Sequence changes in a minibinder designed against Helicobacter FabZ

Target, a Helicobacter 3-hydroxyacyl-ACP dehydratase of the FabZ family: MKDLDVIKIREYIPLTPPSLMIDFVEEVEIGKYARGYKNFTYTESFFISHFPDDPNVPSGAIIDCMSQMLLMTFLTIDKNKGLMTACLKIDNAEFRQKIMPGDKLNVEARLDSYKRGVAKGSVKGYLHSIAGGGGLACQANFVIVIPKILQQVAPKGKES

Starting minibinder, 76 residues: MKISIRIYYPPGGPRAYRLIRYAISLLIEAAQNEEITDGELEEIAKRFSKALNAKIYVERNEDGSVIIEIRFERDL

This is the structural model for those sequences.
């Protein structure tokens, strides 16, 4: 799959603005890989109560960019299209560079495993710097589940 | 700096998604700020515990790493 705009992305990810963070998906290798980007602007809602002297993009928004790109690796599987997800774990999250209004975050997600509604993946975000070099700005590992599918295949009668 | 987040029994839906995102963002930012005391960090976590109807634990380790746990009640 190539060049998915937000109309196409919303067929797979059941989120709307301001929750849907990613702007464009350049490539999807179903069940394996996705890449795309988010352009940050100063008019975004998460800047309303932010510090006026340091308007960096909040880490929660960065996490959403990364996790939503990972969603495109497995919500593009036919059975998973449009299903709600829940994030259970975020490991080794690192925020190496401040991201400011006007910046573009390029996001690359790899699906490490997907089994019966449990997705594990690794995501990296790259900032295009003013100095003209690209740089790793953020990364994290995720465990994300599709509760509807997990319930269908889970051992019976167990509470977690 | 390494940040690890665990979310137990998260509720579904777009409102919960946005509020969890906002809580995580502010907790990370506060935990990374050397000018924020542990008491202030606990107060921020307590505020979000009420808003989320969840128990929130945040720990800053000496190596600069941060652990965040958000525990919702099962079967809500």
């Amino acid at each position: 799959m190539k060049d998915l705009d937000v109309i196409k992305i919303r067929e797979y990810i059941p989120l709307t603005p301001p929750s849907l963070m990613i702007d464009f998906v350049e490539e999807v290798e179903i069940g394996k890989y996705a890449r795309g980007y988010k352009n940050f602007t100063y008019t975004e809602s998460f800047f309303i109560s932010h510090f006026p002297d340091d308007p960096n993009v909040p880490s929660g928004a960065i996490i959403d960019c990364m996790s939503q790109m990972l969603l495109m690796t497995f919500l593009t599987i036919d059975k998973n299209k449009g299903l709600m997800t829940a994030c259970l774990k975020i490991d080794n999250a690192e925020f190496r560079q401040k991201i400011m209004p006007g910046d573009k975050l390029n996001v690359e997600a790899r699906l490490d495993s997907y089994k019966r509604g449990v997705a594990k993946g690794s995501v990296k975000g790259y900032l295009h710097s003013i100095a003209g070099g690209g740089g790793l700005a953020c990364q994290a590992n995720f465990v994300i589940v599709i509760p509807k599918i997990l319930q269908q295949v889970a051992p019976k009668g167990k509470e977690s | 700096m390494k940040i690890s987040i665990r979310i137990y029994y998260p509720p579904g839906g777009p409102r919960a998604y946005r509020l969890i995102r906002y809580a995580i963002s502010l907790l990370i930012e506060a935990a990374q700020n050397e000018e924020i005391t542990d008491g202030e960090l606990e107060e921020i976590a307590k505020r979000f515990s009420k808003a989320l109807n969840a128990k929130i634990y945040v720990e800053r380790n000496e190596d600069g790493s941060v652990i965040i746990e958000i525990r919702f009640e099962r079967d809500l």

The site has two parts. The binder's first strand pairs with the backbone of target L88, I90 and A93, while its first helix lies against target S59, G60, D64 and Q68 and reaches target S19 and F95. All structures and outcomes here are computed predictions, not laboratory measurements. Each trial changes the incumbent, the best design so far, and is compared with it. Residues belong to the binder unless marked as the target's.

1. Changing Y to F at position 9 and E to I at position 29 gives a large predicted loss. Y9, in a loop, has no stable target contact, and E29, in the first helix, only grazes target H50. Both changes remove polar groups, but the variant cannot be placed reliably, and the old contacts do not explain the result.

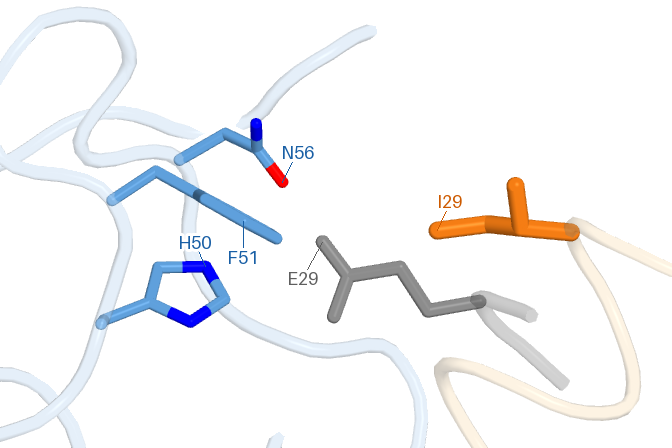
E to I at position 29 near target H50, F51 and N56, with the old side chain gray, the new one orange and target residues blue. Throughout, dashed lines are the polar contacts of just the one model drawn; some don't hold up in repeat predictions, and the text doesn't count them.

2. With I to E at position 3 and D to E at position 75, the design is far less likely to bind, by the model. I3, in the first strand, pairs with the backbone of target A93 and rests against target F95, whereas loop residue D75 makes no lasting contact. The variant has no dependable pose. A charge beside an aromatic ring is the likelier cause, though the changes are not separated.

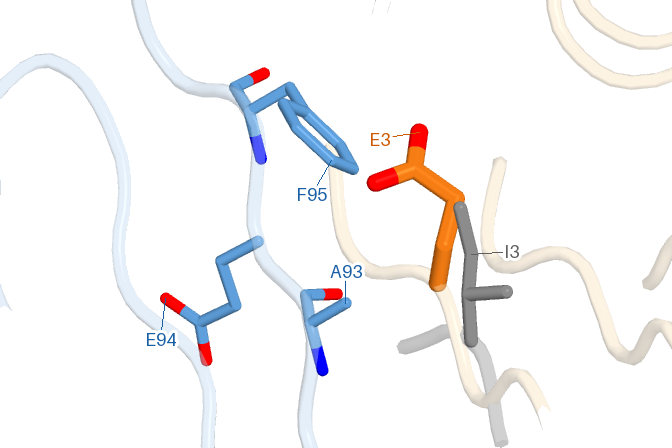
I to E at position 3, beside target A93, E94 and F95.

3. M to K at position 1 and G to F at position 12 bring a predicted gain, and this design becomes the incumbent. Position 1 only brushes target A93 and E94 with either residue. In the loop, G12 offers no steady contact, but F12 lies against target A86 and P147. This added nonpolar contact plausibly helps, although neither change is tested alone.

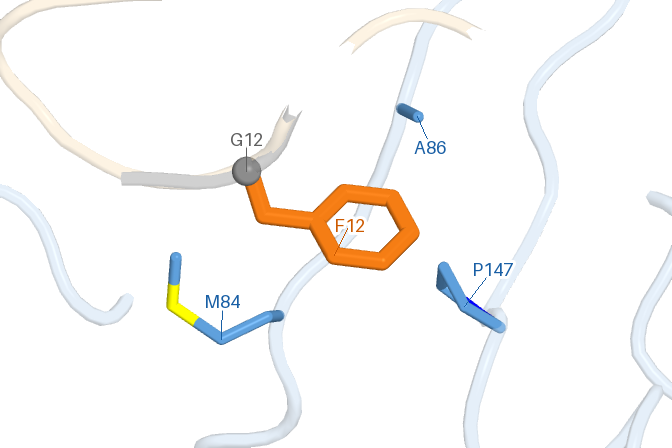
G to F at position 12, with target M84, A86 and P147.

4. I to V at position 3, together with I to P at position 24, produces a large predicted loss. The binder shifts: position 3 loses its backbone hydrogen bonds to target N92 and A93, I7 leaves target L88, and Y17 leaves target S19. The faint contacts of I24 with target S59 and I63 also vanish. Proline lacks a backbone NH and may distort the first helix, but its share of the loss is not isolated.

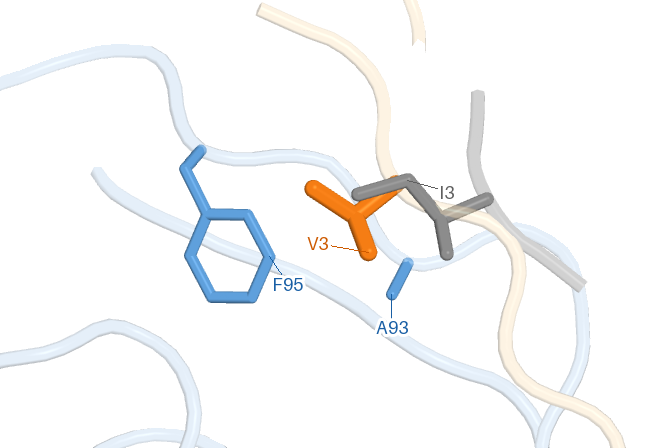
I to V at position 3, near target A93 and F95.

5. I to V at position 28 makes the design less likely to bind, by the model. From the first helix, I28 touches target S59 and F95, while V28 keeps only the former. One methyl group shorter, valine appears to cover the aromatic ring less well.

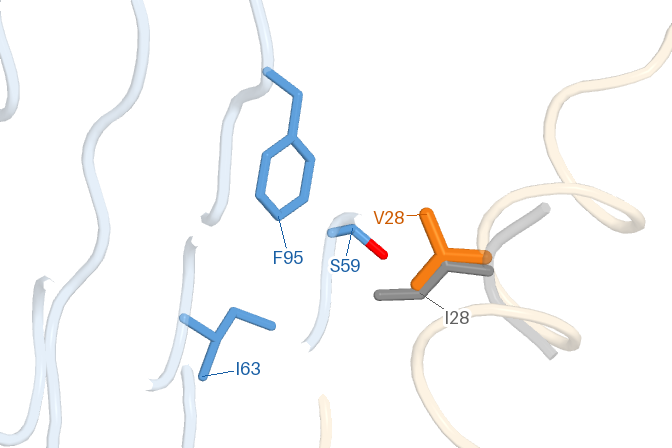
I to V at position 28, among target S59, I63 and F95.

6. Changing R to Q at both positions 18 and 21 yields a predicted loss. In the first helix, Q18 hydrogen-bonds to target S19, which R18 scarcely reaches. Q21 still touches target D64 but cannot form arginine's salt bridge, and Y17 loses its hydrogen bond to the same aspartate. Losing these interactions probably outweighs the new bond.

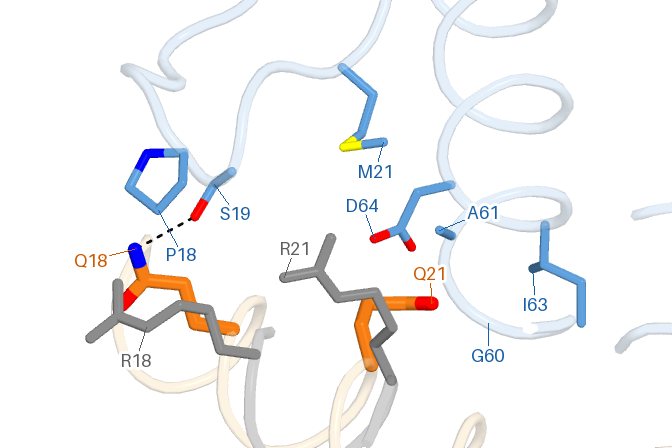
R to Q at positions 18 and 21, with target S19, G60 and D64.

7. For I to L at position 5 with E to R at position 29, the model finds binding much less likely. I5 meets target I90 through both backbone pairing and packing, and E29 is marginally in contact with target F51. No reliable complex emerges. Leucine lacks the beta branching that suits a strand, but the charge reversal could also be responsible.

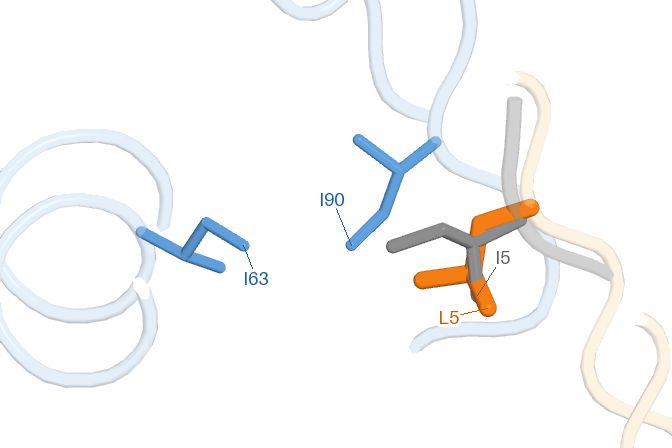
I to L at position 5, laid onto the incumbent's pose beside target I63 and I90.

8. I to V at position 7 and E to R at position 43 lead to a large predicted loss. I7 pairs with and rests against target L88, while E43, in the second helix, has no regular target partner. The variant's placement is uncertain. Reduced strand packing is one possible reason, and an indirect effect of the reversed charge is another.

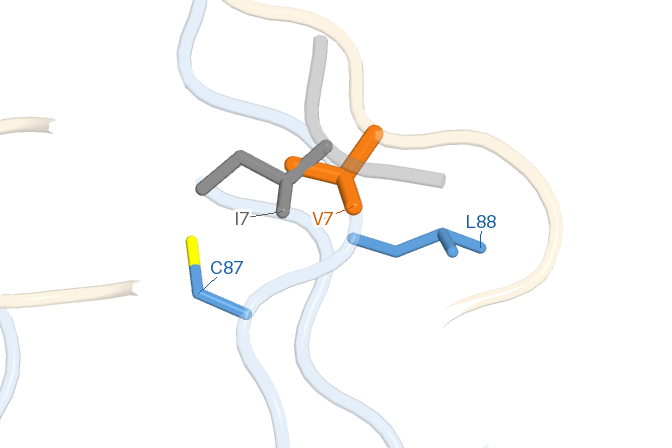
I to V at position 7, next to target C87 and L88.

9. With R to E at position 6 and S to R at position 25, the design is more likely to bind, by the model, and both changes are carried forward. On the strand, R6 holds a positive charge near target K89, whereas E6 forms a salt bridge with it, giving up the one to target D91. On the helix, S25 hydrogen-bonds to the backbone of target S59 and G60; R25 instead lies along target G60 and A61 and forms a salt bridge with target D64. The binder moves, and Y17 parts from target S19 and D64. Better charge matching may account for the gain, though neither change can be credited alone.

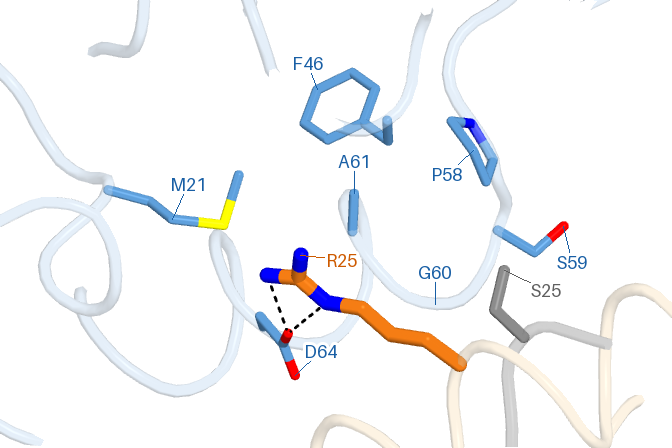
S to R at position 25, with target S59, G60, A61 and D64.

10. I to V at position 3 and S to K at position 4 result in a large predicted loss. V3 keeps the backbone pairing but no longer reaches target F95. S4 hydrogen-bonds to target D91 and the backbone of target N92. K4 loses those bonds, leans on target D91 and sits near target K89, where like charges may repel. This trial alone cannot divide the loss between the changes.

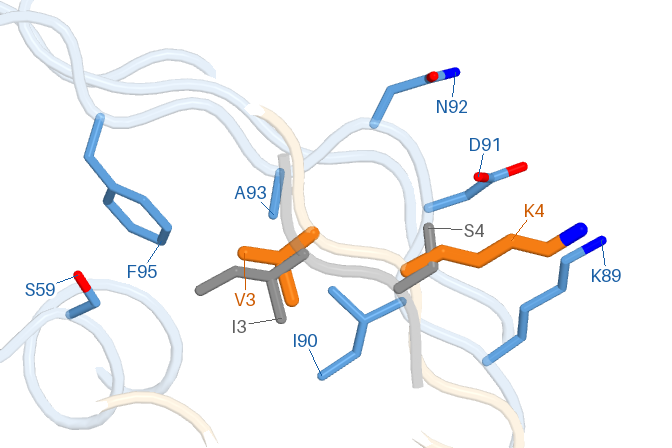
I to V at position 3 and S to K at position 4, along target K89, D91, N92 and F95.

11. I to V at position 3, by itself, gives a predicted gain and the new incumbent. Pairing with target N92 and A93 persists without the contact to target F95. Elsewhere, K2 meets target N92, F12 reaches target V145 and R21 hydrogen-bonds to target S19. In exchange, K2 loses a salt bridge to target E94, and I5 and R21 lose packing against target I90 and D64, respectively. These trades do not clearly explain the gain, but the result points to K4 in trial 10 and, less directly, P24 in trial 4 as the harmful changes.

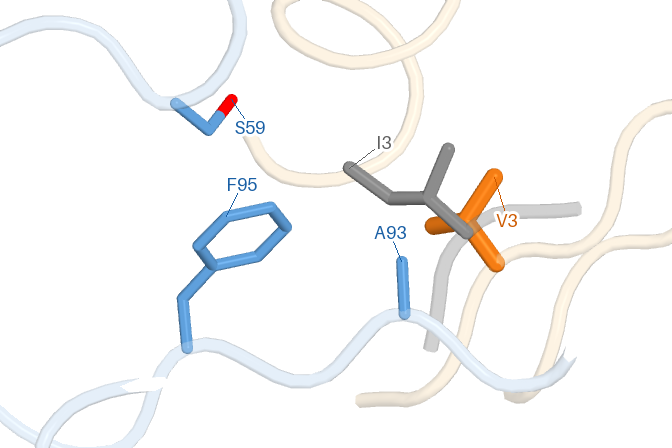
I to V at position 3, with target S59, A93 and F95.

12. I to V at position 5 with E to T at position 29 leaves the prediction about level, so the incumbent stays. V5, beta-branched like isoleucine, keeps the backbone bond to target I90 and adds packing there. T29 retains glutamate's contact with target P58 and its hydrogen bond to the backbone of target G60. The helix gains some packing while F12 loses target V145, and these effects may offset each other.

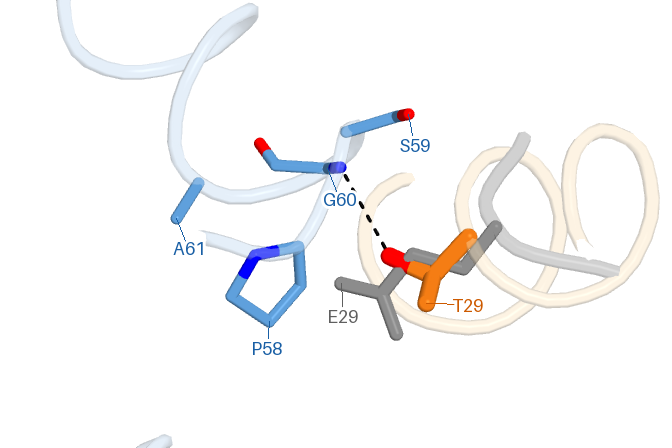
E to T at position 29, beside target P58, S59, G60 and A61.

13. Combining I to V at position 28 with E to T at position 29 makes binding far less likely, by the model. In the incumbent, I28 sits against target I63 and F95. V28 keeps the phenylalanine but trades target I63 for target S59 and G60, while T29 behaves as before. Poorer hydrophobic packing at position 28 would agree with trial 5.

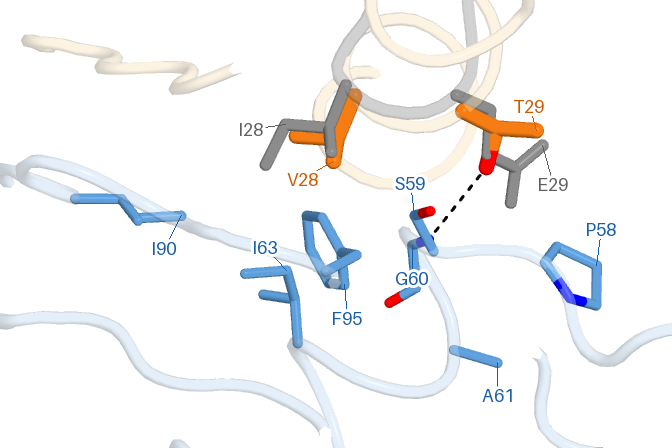
I to V at position 28 and E to T at position 29, with target P58, G60, I63 and F95.

14. V to I at position 3 and R to E at position 25 cause a large predicted loss. I3 regains target F95. E25 touches target P58 and G60, but the salt bridge to target D64 is gone, as are the links of S4, F12 and R21 to target N92, V145 and S19, respectively. Undoing trial 11 probably costs something, and an acid in place of the aspartate's partner plausibly adds to it.

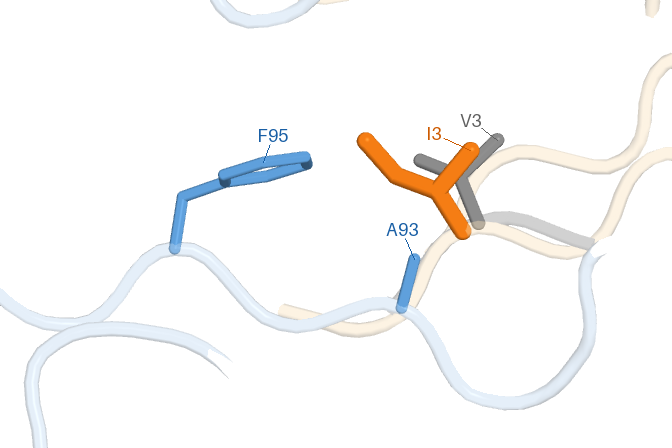
V to I at position 3, near target A93 and F95.

15. Y to I at position 17 with E to T at position 29 makes little predicted difference and is not kept. Y17 lies against target L15 and M84, and I17 against target M84 and A86, so a smaller hydrophobic side chain seems adequate in this pose. T29 keeps the hydrogen bond to target G60. R21 leaves target S19, while F12, P14 and Q32 pick up target L150, M84 and S59, respectively.

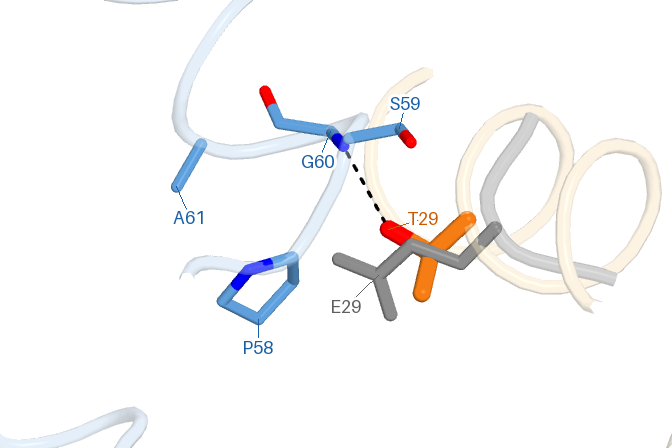
E to T at position 29, with target P58 through A61.

16. E to T at position 29, alone, is about as likely to bind as the incumbent, by the model, and does not replace it. T29 preserves the contact with target P58 and the hydrogen bond to target G60, though it packs less on that glycine. I28 adds target G60 and I90, and Q32 adds target S59. This neutrality implicates V28 in trial 13 and suggests that V5 and I17 are tolerated.

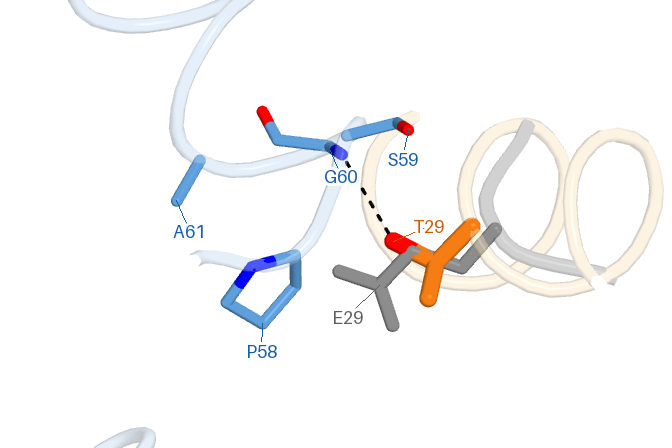
E to T at position 29, near target P58, S59, G60 and A61.

The best design overall is that of trial 11, a large predicted gain over the start. It carries M to K at position 1, I to V at position 3, R to E at position 6, G to F at position 12 and S to R at position 25.

Final sequence: KKVSIEIYYPPFGPRAYRLIRYAIRLLIEAAQNEEITDGELEEIAKRFSKALNAKIYVERNEDGSVIIEIRFERDL

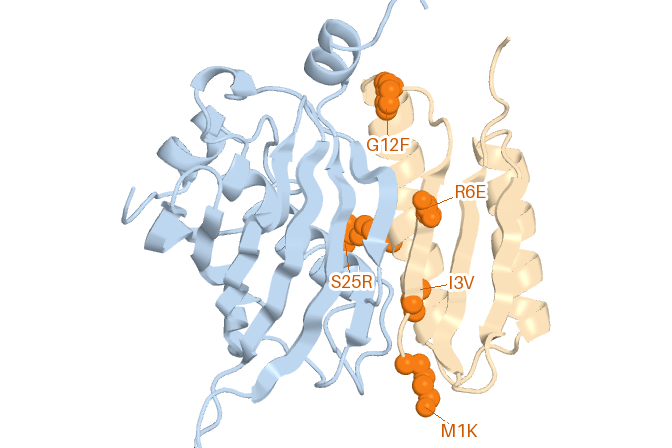
The whole final complex, with the target pale blue, the binder pale orange and side chains that differ from the start as orange spheres.

Against this target, the predictions favor a strand that pairs through positions 3, 5 and 7 with the backbone of target L88 to A93. Beta-branched residues suit it: V at 3, I or V at 5, and I at 7. Between them, S4 supplies hydrogen bonds and acidic E6 complements target K89. In the following loop, aromatic F12 covers target A86, V145 and P147. On the helix, the predictions favor arginines at 21 and 25 facing target D64, and the full reach of isoleucine at 28 toward target I63 and F95. Position 17 accepts Y or I, and position 29 accepts E or T, both of which hydrogen-bond to target G60.

The clearest thing to avoid is shortening I28. Paired changes also caution against a charge at 3, lysine at 4, leucine at 5, valine at 7, proline in the first helix, removing the positive charge at 21 or 25, and I or R at 29.